The target is a WHG domain-containing protein from Actinomycetes.

Target sequence: MDATYATPGTPYERILKAAEAYVRFAAERPHQFRLLADPPNEPGALPGVADLVERHNDKLAAAINDGIADGTINPHLDPTTTATVLWAAMNGVLALHWRADRLRTDDTQVRGFVAAMTELVSAGLRRR

Starting nanobody binder, numbered sequentially along the chain like the target: EVQLVESGGGLVQAGGSLRLSCVASGITLSFLYTAWYRQPPGNERDWVATIIATKTYYADSVKGRFTVSRDNAKNTLYLQMNSLEPEDTATYYCWDLFADIWGQGTLVTVSS

This is the structural model for those sequences.
């Protein structure tokens, strides 16, 4: 268990690195993140946004698939579905920072929620 | 410029304690994955301890004696080393998932 998390280059490490890169993107490029997370209702208004999301989710799905192949991730998970769920959940957590009401979170709270989500995801990905 | 700077090493008697620090500049330390490694003289780099999110993990050889922690306000990773043994003699390095770089290290020498 502990050795799996300690080895650089593991599928789980790739998932964590992708998640952190996305969090830093949201913090460093907040206007781009908001368009990505809540795009205009017009079809085709932001075609580059879809490409960015697809590439991000492909990296997540590939890491999940590799973890299934090496026995560290639950083989009953569908890699594509799981990647989409993880991406959608991250968007929900990050978007709390831009709410206009009392539910708005500050940077410290957002990091705490991302850390908590990481722990939940780790438990859900683990092979039983 | 992105840098990780380890400090706090030195000569200590067996059974003693040291606290190592790793300060990051030019980048915020990963809040999801940071680690300590060590390289004993003439040997390969070995894993020591890792923080993943809020959980800590330790190599069996240091479990119960070493504690890793992080201070986000100071952008600093710590390694508290207690009950030091001569086998702990090494250059200690911090590593950060996001920066993917090593510092210059800090030497710890444990004499018997």
């Amino acid at each position: 268990m502990d050795a799996t998390y300690a080895t650089p280059g593991t599928p789980y490490e790739r998932i964590l690195k992708a998640a952190e890169a996305y969090v830093r993107f949201a913090a460093e490029r907040p206007h781009q993140f908001r368009l990505l997370a809540d795009p205009p209702n017009e079809p085709g208004a932001l075609p580059g946004v879809a490409d960015l999301v697809e590439r991000h989710n492909d990296k997540l799905a590939a890491a999940i698939n590799d973890g299934i192949a090496d026995g560290t991730i639950n083989p009953h998970l569908d890699p594509t579905t799981t990647a989409t769920v993880l991406w959608a959940a991250m968007n929900g957590v990050l978007a709390l920072h831009w709410r206009a009401d009392r539910l708005r979170t500050d940077d410290t709270q957002v990091r705490g929620f991302v850390a908590a989500m990481t722990e939940l995801v780790s438990a859900g990905l683990r092979r039983r | 410029e992105v840098q990780l700077v380890e400090s706090g090493g030195g000569l200590v008697q067996a059974g003693g304690s040291l606290r190592l620090s790793c300060v990051a500049s030019g980048i915020t330390l990963s809040f999801l994955y940071t680690a300590w490694y060590r390289q004993p003289p003439g040997n390969e780099r070995d894993w020591v301890a890792t923080i993943i999110a809020t959980k800590t993990y330790y190599a069996d050889s240091v479990k119960g004696r070493f504690t890793v922690s992080r201070d986000n306000a100071k952008n600093t990773l710590y390694l508290q080393m207690n009950s030091l043994e001569p086998e702990d003699t090494a250059t200690y390095y911090c590593w950060d998932l996001f920066a993917d770089i090593w510092g210059q290290g800090t030497l710890v020498t444990v004499s018997s």

All structures and binding outcomes here come from computed predictions rather than measurements.

## Candidate 1: F31E

Introducing F31E into the binder is predicted to lower its affinity sharply. In the parent sequence, meaning the best design so far, F31 of CDR1 rests against target E20, V23 and V114, and its backbone hydrogen-bonds to E20. The mutant has no reliable modelled pose. A carboxylate probably suits neither the valines nor the negative charge of E20, and the mutation is dropped.

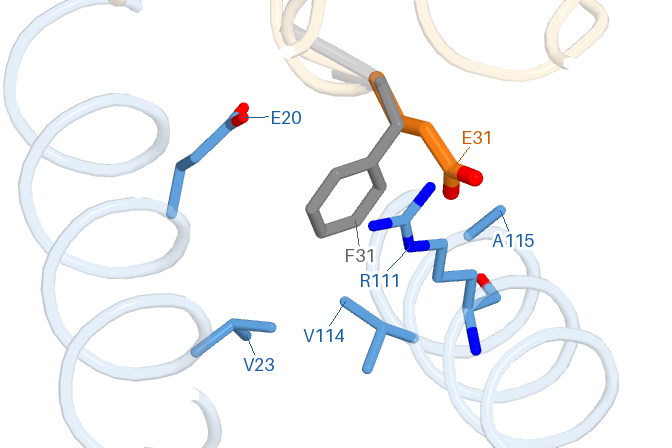
F31E is overlaid on the parent pose near target E20, V23, R111, V114 and A115, with the old side chain gray, the new one orange and target residues blue. Each close-up shows one of several predicted models, with close polar atoms joined by dashes; the text counts only contacts that most of the models share.

## Candidate 2: D100Y

The binder bearing D100Y is predicted to stick far less well than the parent sequence. D100 in CDR3 only grazes target K17, and with tyrosine there the binder cannot be placed with confidence. Losing the charge or adding a bulky ring could be responsible. Aspartate stays.

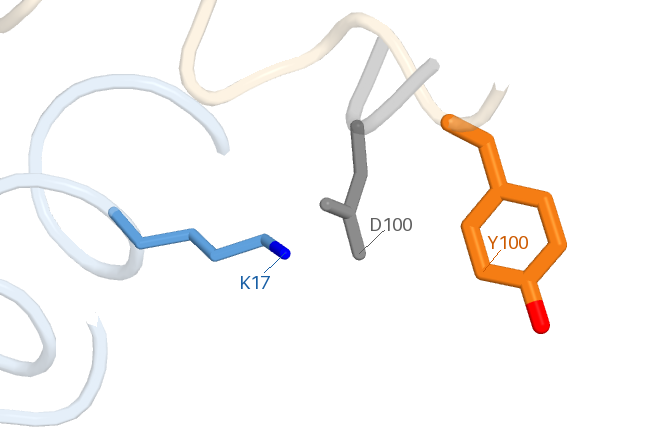
D100Y is overlaid on the parent pose beside target K17.

## Candidate 3: D100E

If D100E is introduced, binding is expected to improve greatly. Glutamate keeps the negative charge and reaches one methylene further, which apparently turns a glancing contact with target K17 into a salt bridge. Binder F98 also settles against K17 and binder W102 against target P8, while framework W47 leaves target A6. This candidate becomes the parent sequence.

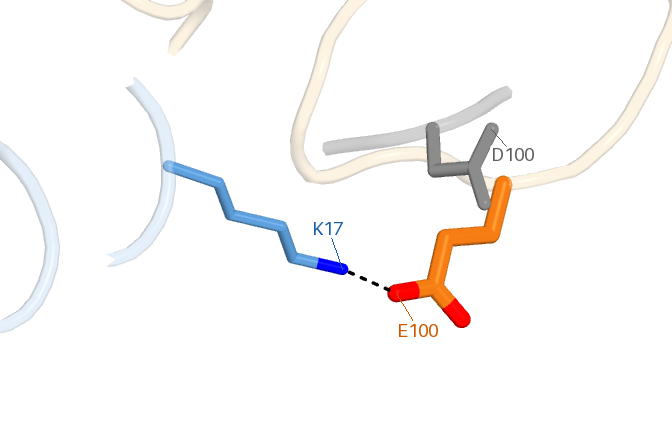
D100E is shown with target K17.

## Candidate 4: Y33A, T34N, I52L, A53V

With Y33A, T34N, I52L and A53V in place, the binder is predicted to underperform the parent sequence. In CDR1, Y33 lies against target Y5, E13 and L16 and hydrogen-bonds to E13, whereas alanine just brushes L16. Position 34 makes no steady contact either way. In CDR2, L52 gives up the isoleucine's contact with target Y5 and only skims Y12 and L16, while V53 adds target T118 to A115.

Removing the tyrosine ring is a plausible cost, but the four effects cannot be separated. None of the mutations is kept.

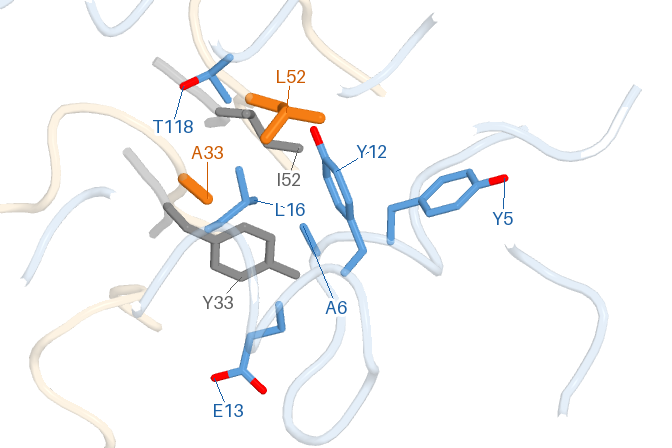
Y33A and I52L are shown among target Y5, Y12, E13 and L16.

## Candidate 5: L29F

The L29F variant has a much lower predicted affinity than the parent sequence. L29 in CDR1 makes only marginal contact with target E20 and R24, yet phenylalanine leaves the binder without a dependable pose. These contacts do not explain the loss, though the leucine may help shape the loop. It is retained.

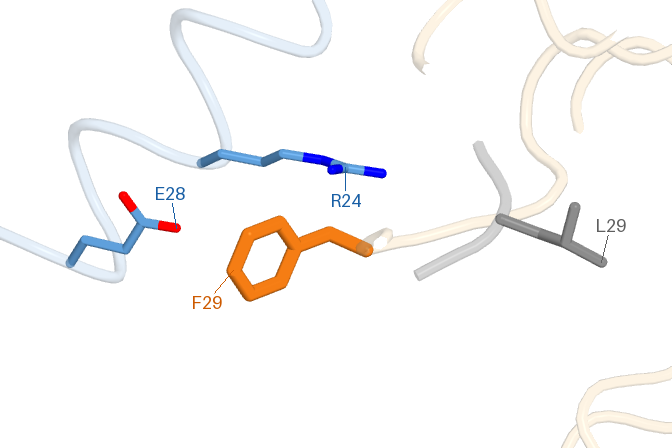
L29F is overlaid on the parent pose near target R24 and E28.

## Candidate 6: K55Y

Introducing K55Y lowers the binder's predicted affinity. Both side chains at this CDR2 position lie against target E119, and the mutant even gains a hydrogen bond from the binder's L29 backbone to target R24. The likely cost is the removal of a positive charge beside a glutamate, so lysine stays.

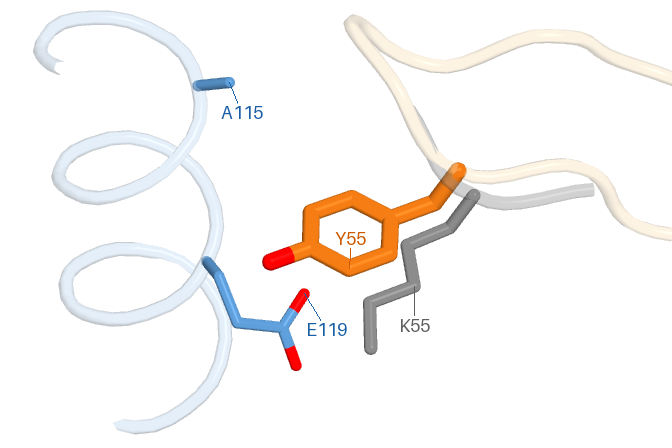
K55Y is shown with target A115 and E119.

## Candidate 7: F31I

The binder bearing F31I is expected to stick less well than the parent sequence. Isoleucine preserves the backbone hydrogen bond to target E20 and the packing against E20 and R111, but loses V23 and V114. Neighbouring binder L32 loses V114 too. Together with F31E, this suggests that the site needs a side chain that is both nonpolar and large enough to reach the valines. F31 is kept.

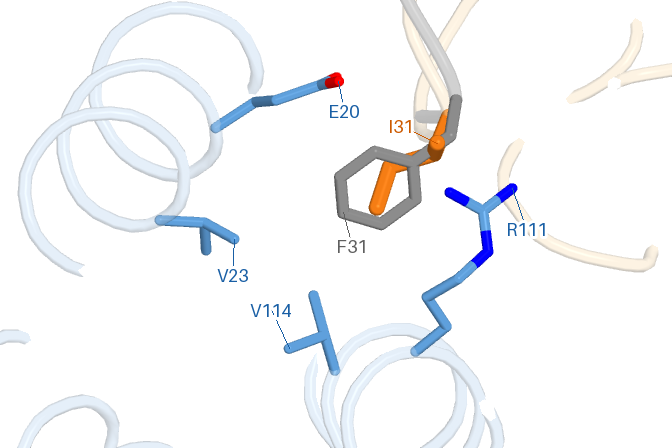
F31I is shown among target E20, V23, R111 and V114.

## Candidate 8: Y33L, T34N, I52L, A53Y

If Y33L, T34N, I52L and A53Y are introduced together, binding is predicted to improve. L33 still packs against target E13 and L16, although the Y5 contact and the hydrogen bond to E13 disappear. N34 has no steady contact, and L52 trades target Y5 for a light touch on Y12 and L16. Where A53 meets only target A115, tyrosine spreads across R111, G112 and A115 and hydrogen-bonds to the G112 backbone. Glycine has no side chain, which probably leaves room for the ring against this helix.

Candidate 4 shares T34N and I52L, so the difference between the two lies at position 33, position 53 or both. All four mutations pass into the new parent sequence.

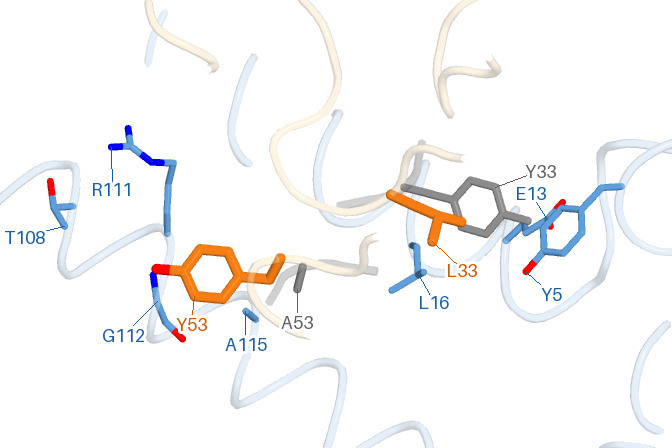
Y33L and A53Y are shown with target E13, L16, R111, G112 and A115.

## Candidate 9: S30T

With S30T in place, the binder is predicted to fall far short of the parent sequence. Threonine preserves this CDR1 position's hydrogen bond to target E20. However, the binder's L32 backbone loses its own bond to E20, binder L33 leaves target E13, and binder F98 leaves target K17. The extra methyl group may disturb how the loop sits, although these shifts only partly explain so large a loss. Serine remains.

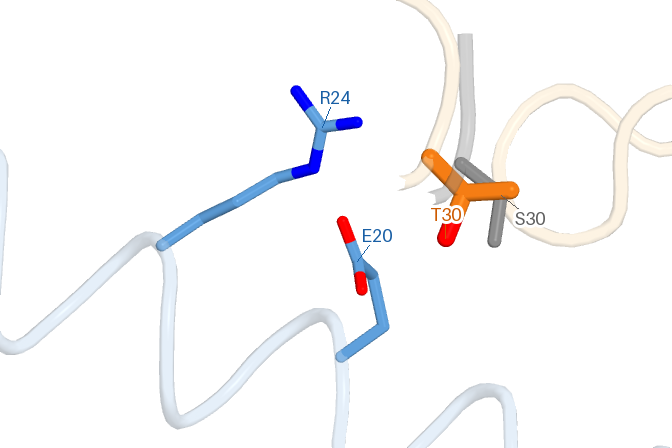
S30T is shown with target E20 and R24.

## Candidate 10: Y53V

The predicted affinity of the Y53V variant is far below that of the parent sequence. Valine touches only target A115, giving up R111, G112 and the hydrogen bond to the G112 backbone. Because this mutation comes alone, it shows that the tyrosine matters in this parent, probably through both its broad ring and its hydroxyl. Y53 stays.

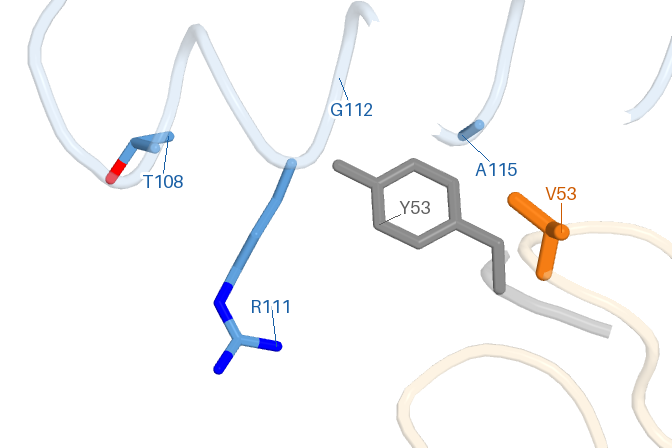
Y53V is shown with target T108, R111, G112 and A115.

## Candidate 11: F98H

Introducing F98H is expected to lower affinity. F98 in CDR3 covers target K17, E20, A21 and R24. Histidine loses A21 and adds a hydrogen bond to E20. Although most of these target residues are charged, their side chains have nonpolar stems, which may favor a hydrophobic partner over a polar ring. The mutation is dropped.

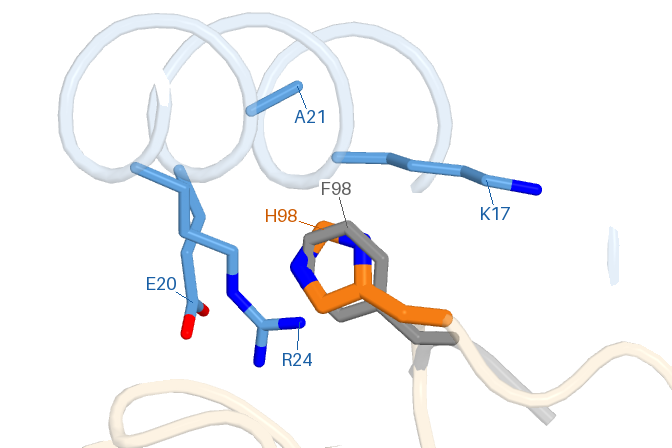
F98H is shown among target K17, E20, A21 and R24.

## Candidate 12: L29E

The binder bearing L29E is predicted to stick less well than the parent sequence. Position 29 now hydrogen-bonds to target R24 through its backbone, and glutamate preserves that bond. Among the changes elsewhere, the binder's L32 backbone loses its bond to target E20 and binder W95 leaves target E13. As with L29F, the effect seems indirect, perhaps acting through the shape of CDR1. Leucine stays.

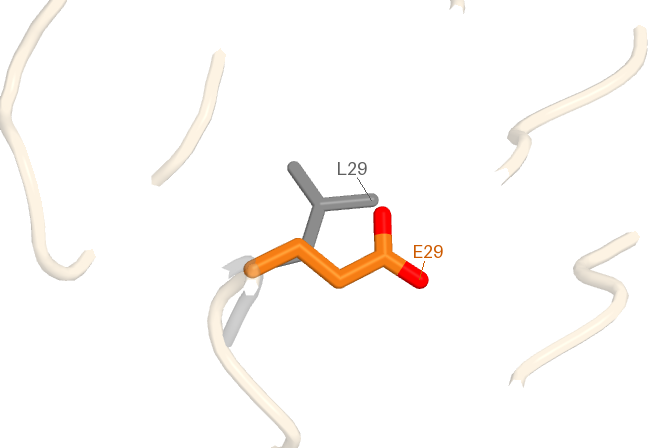
L29E is shown with no target residue close enough to be drawn.

## Candidate 13: L33Y, Y53V, L97F, E100D

If L33Y, Y53V, L97F and E100D are introduced, binding is expected to weaken greatly. The pose shifts, and Y33 meets target A6 instead of E13 and L16. V53 reaches only target A115, while F97 in CDR3 retains the leucine's contacts with target E13, L16 and K17. D100 loses the salt bridge to K17, and binder K55 loses its salt bridge to target E119.

Valine at 53 and aspartate at 100 are each unfavorable in single comparisons, so this result says little about L33Y or L97F. The parent sequence is unchanged.

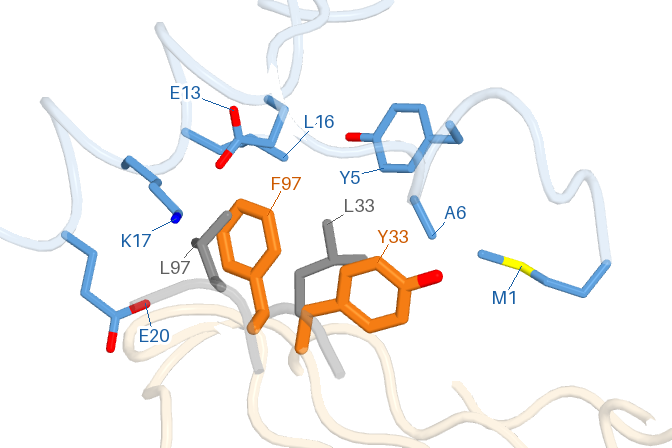
L97F and L33Y are shown near target A6, E13, L16 and K17.

## Candidate 14: L97D

With L97D in place, the binder is predicted to underperform the parent sequence. Leucine packs against target E13, L16 and K17, whereas aspartate keeps only E13 and sets a like charge beside it. Binder E100 also ends up near E13, and binder L33 and W95 lose contact with it. Repulsion and lost hydrophobic packing probably both contribute, and L97 is retained.

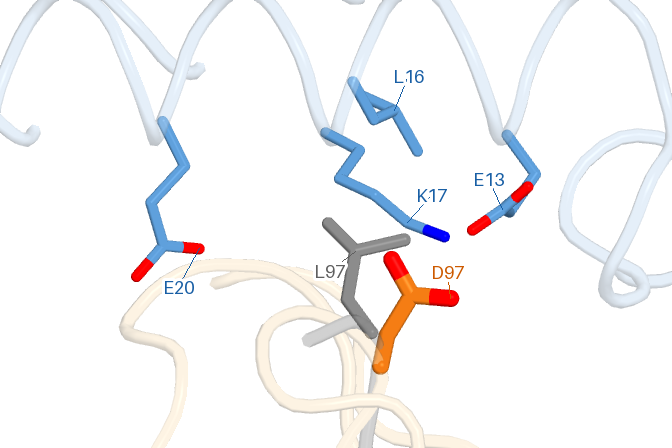
L97D is shown among target E13, L16, K17 and E20.

## Candidate 15: F98L

The F98L variant has about the same predicted affinity as the parent sequence. Leucine packs against target K17, E20 and R24 but, like histidine, misses A21. That lost contact is therefore unlikely to explain the F98H result, and nonpolar character seems to matter more here than an aromatic ring. With no gain, the parent sequence keeps F98.

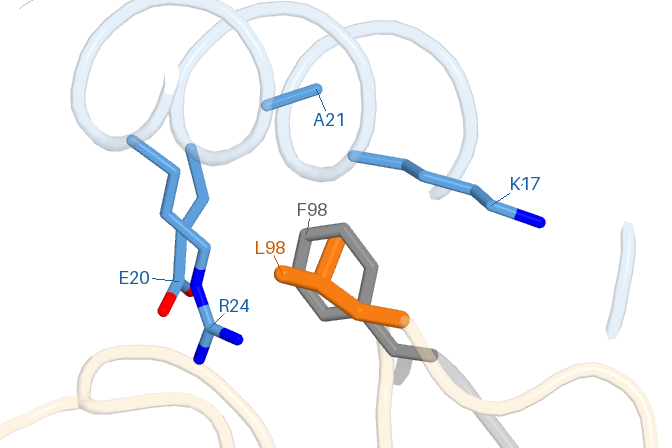
F98L is shown among target K17, E20, A21 and R24.

## Candidate 16: L29F, L33I, L52G, L97G

Introducing L29F, L33I, L52G and L97G lowers predicted affinity sharply, and no trustworthy pose emerges. Glycine strips away the side chain that covers target E13, L16 and K17 at position 97, and the one that skims Y12 and L16 at position 52. Isoleucine changes the branching of another side chain facing E13 and L16. L29F alone is highly unfavorable in an earlier parent, so the other mutations cannot be judged individually. All four are dropped.

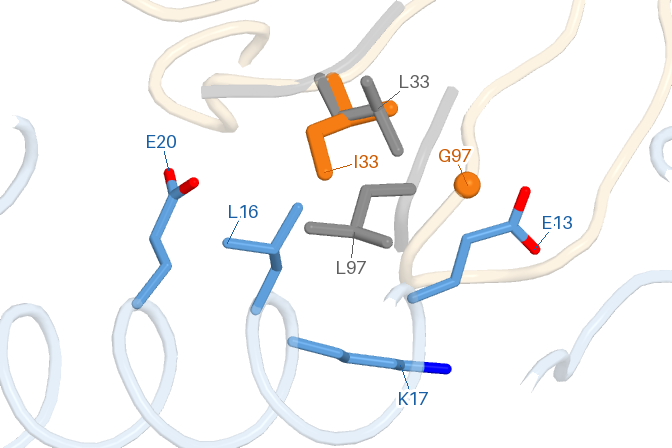
L33I and L97G are overlaid on the parent pose near target E13, L16, K17 and E20.

## What the target favors

The best design is candidate 8, which differs from the start by Y33L, T34N, I52L, A53Y and D100E. Its interface is modelled with confidence, and it is predicted to bind far better than the starting binder.

Final binder sequence: EVQLVESGGGLVQAGGSLRLSCVASGITLSFLLNAWYRQPPGNERDWVATILYTKTYYADSVKGRFTVSRDNAKNTLYLQMNSLEPEDTATYYCWDLFAEIWGQGTLVTVSS

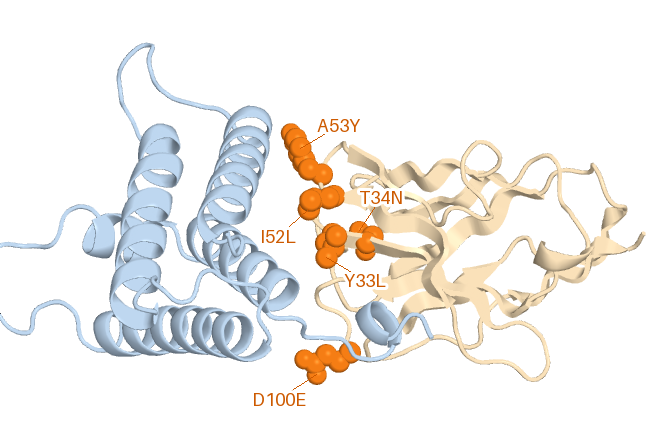
The final complex shows the target in pale blue and the binder in pale orange, with side chains that differ from the start as orange spheres.

The predictions favor hydrophobic cover along two target helices. Binder position 31 prefers phenylalanine, which reaches target V23 and V114, and position 53 suits tyrosine, which lies across target R111, G112 and A115. Leucines at binder positions 33 and 97 cover target E13 and L16, while either phenylalanine or leucine serves at binder position 98, against target K17, E20 and R24.

Around this packing, the predictions favor opposite charges within reach of each other: binder E100 with target K17, and binder K55 with target E119. CDR1 hydrogen-bonds to target E20 and R24, largely through its backbone, and fares best with L29 and S30 left as they are. The changes to avoid are acids at binder positions 31 and 97, smaller side chains at 31 and 53, histidine at 98, and aspartate or tyrosine at 100.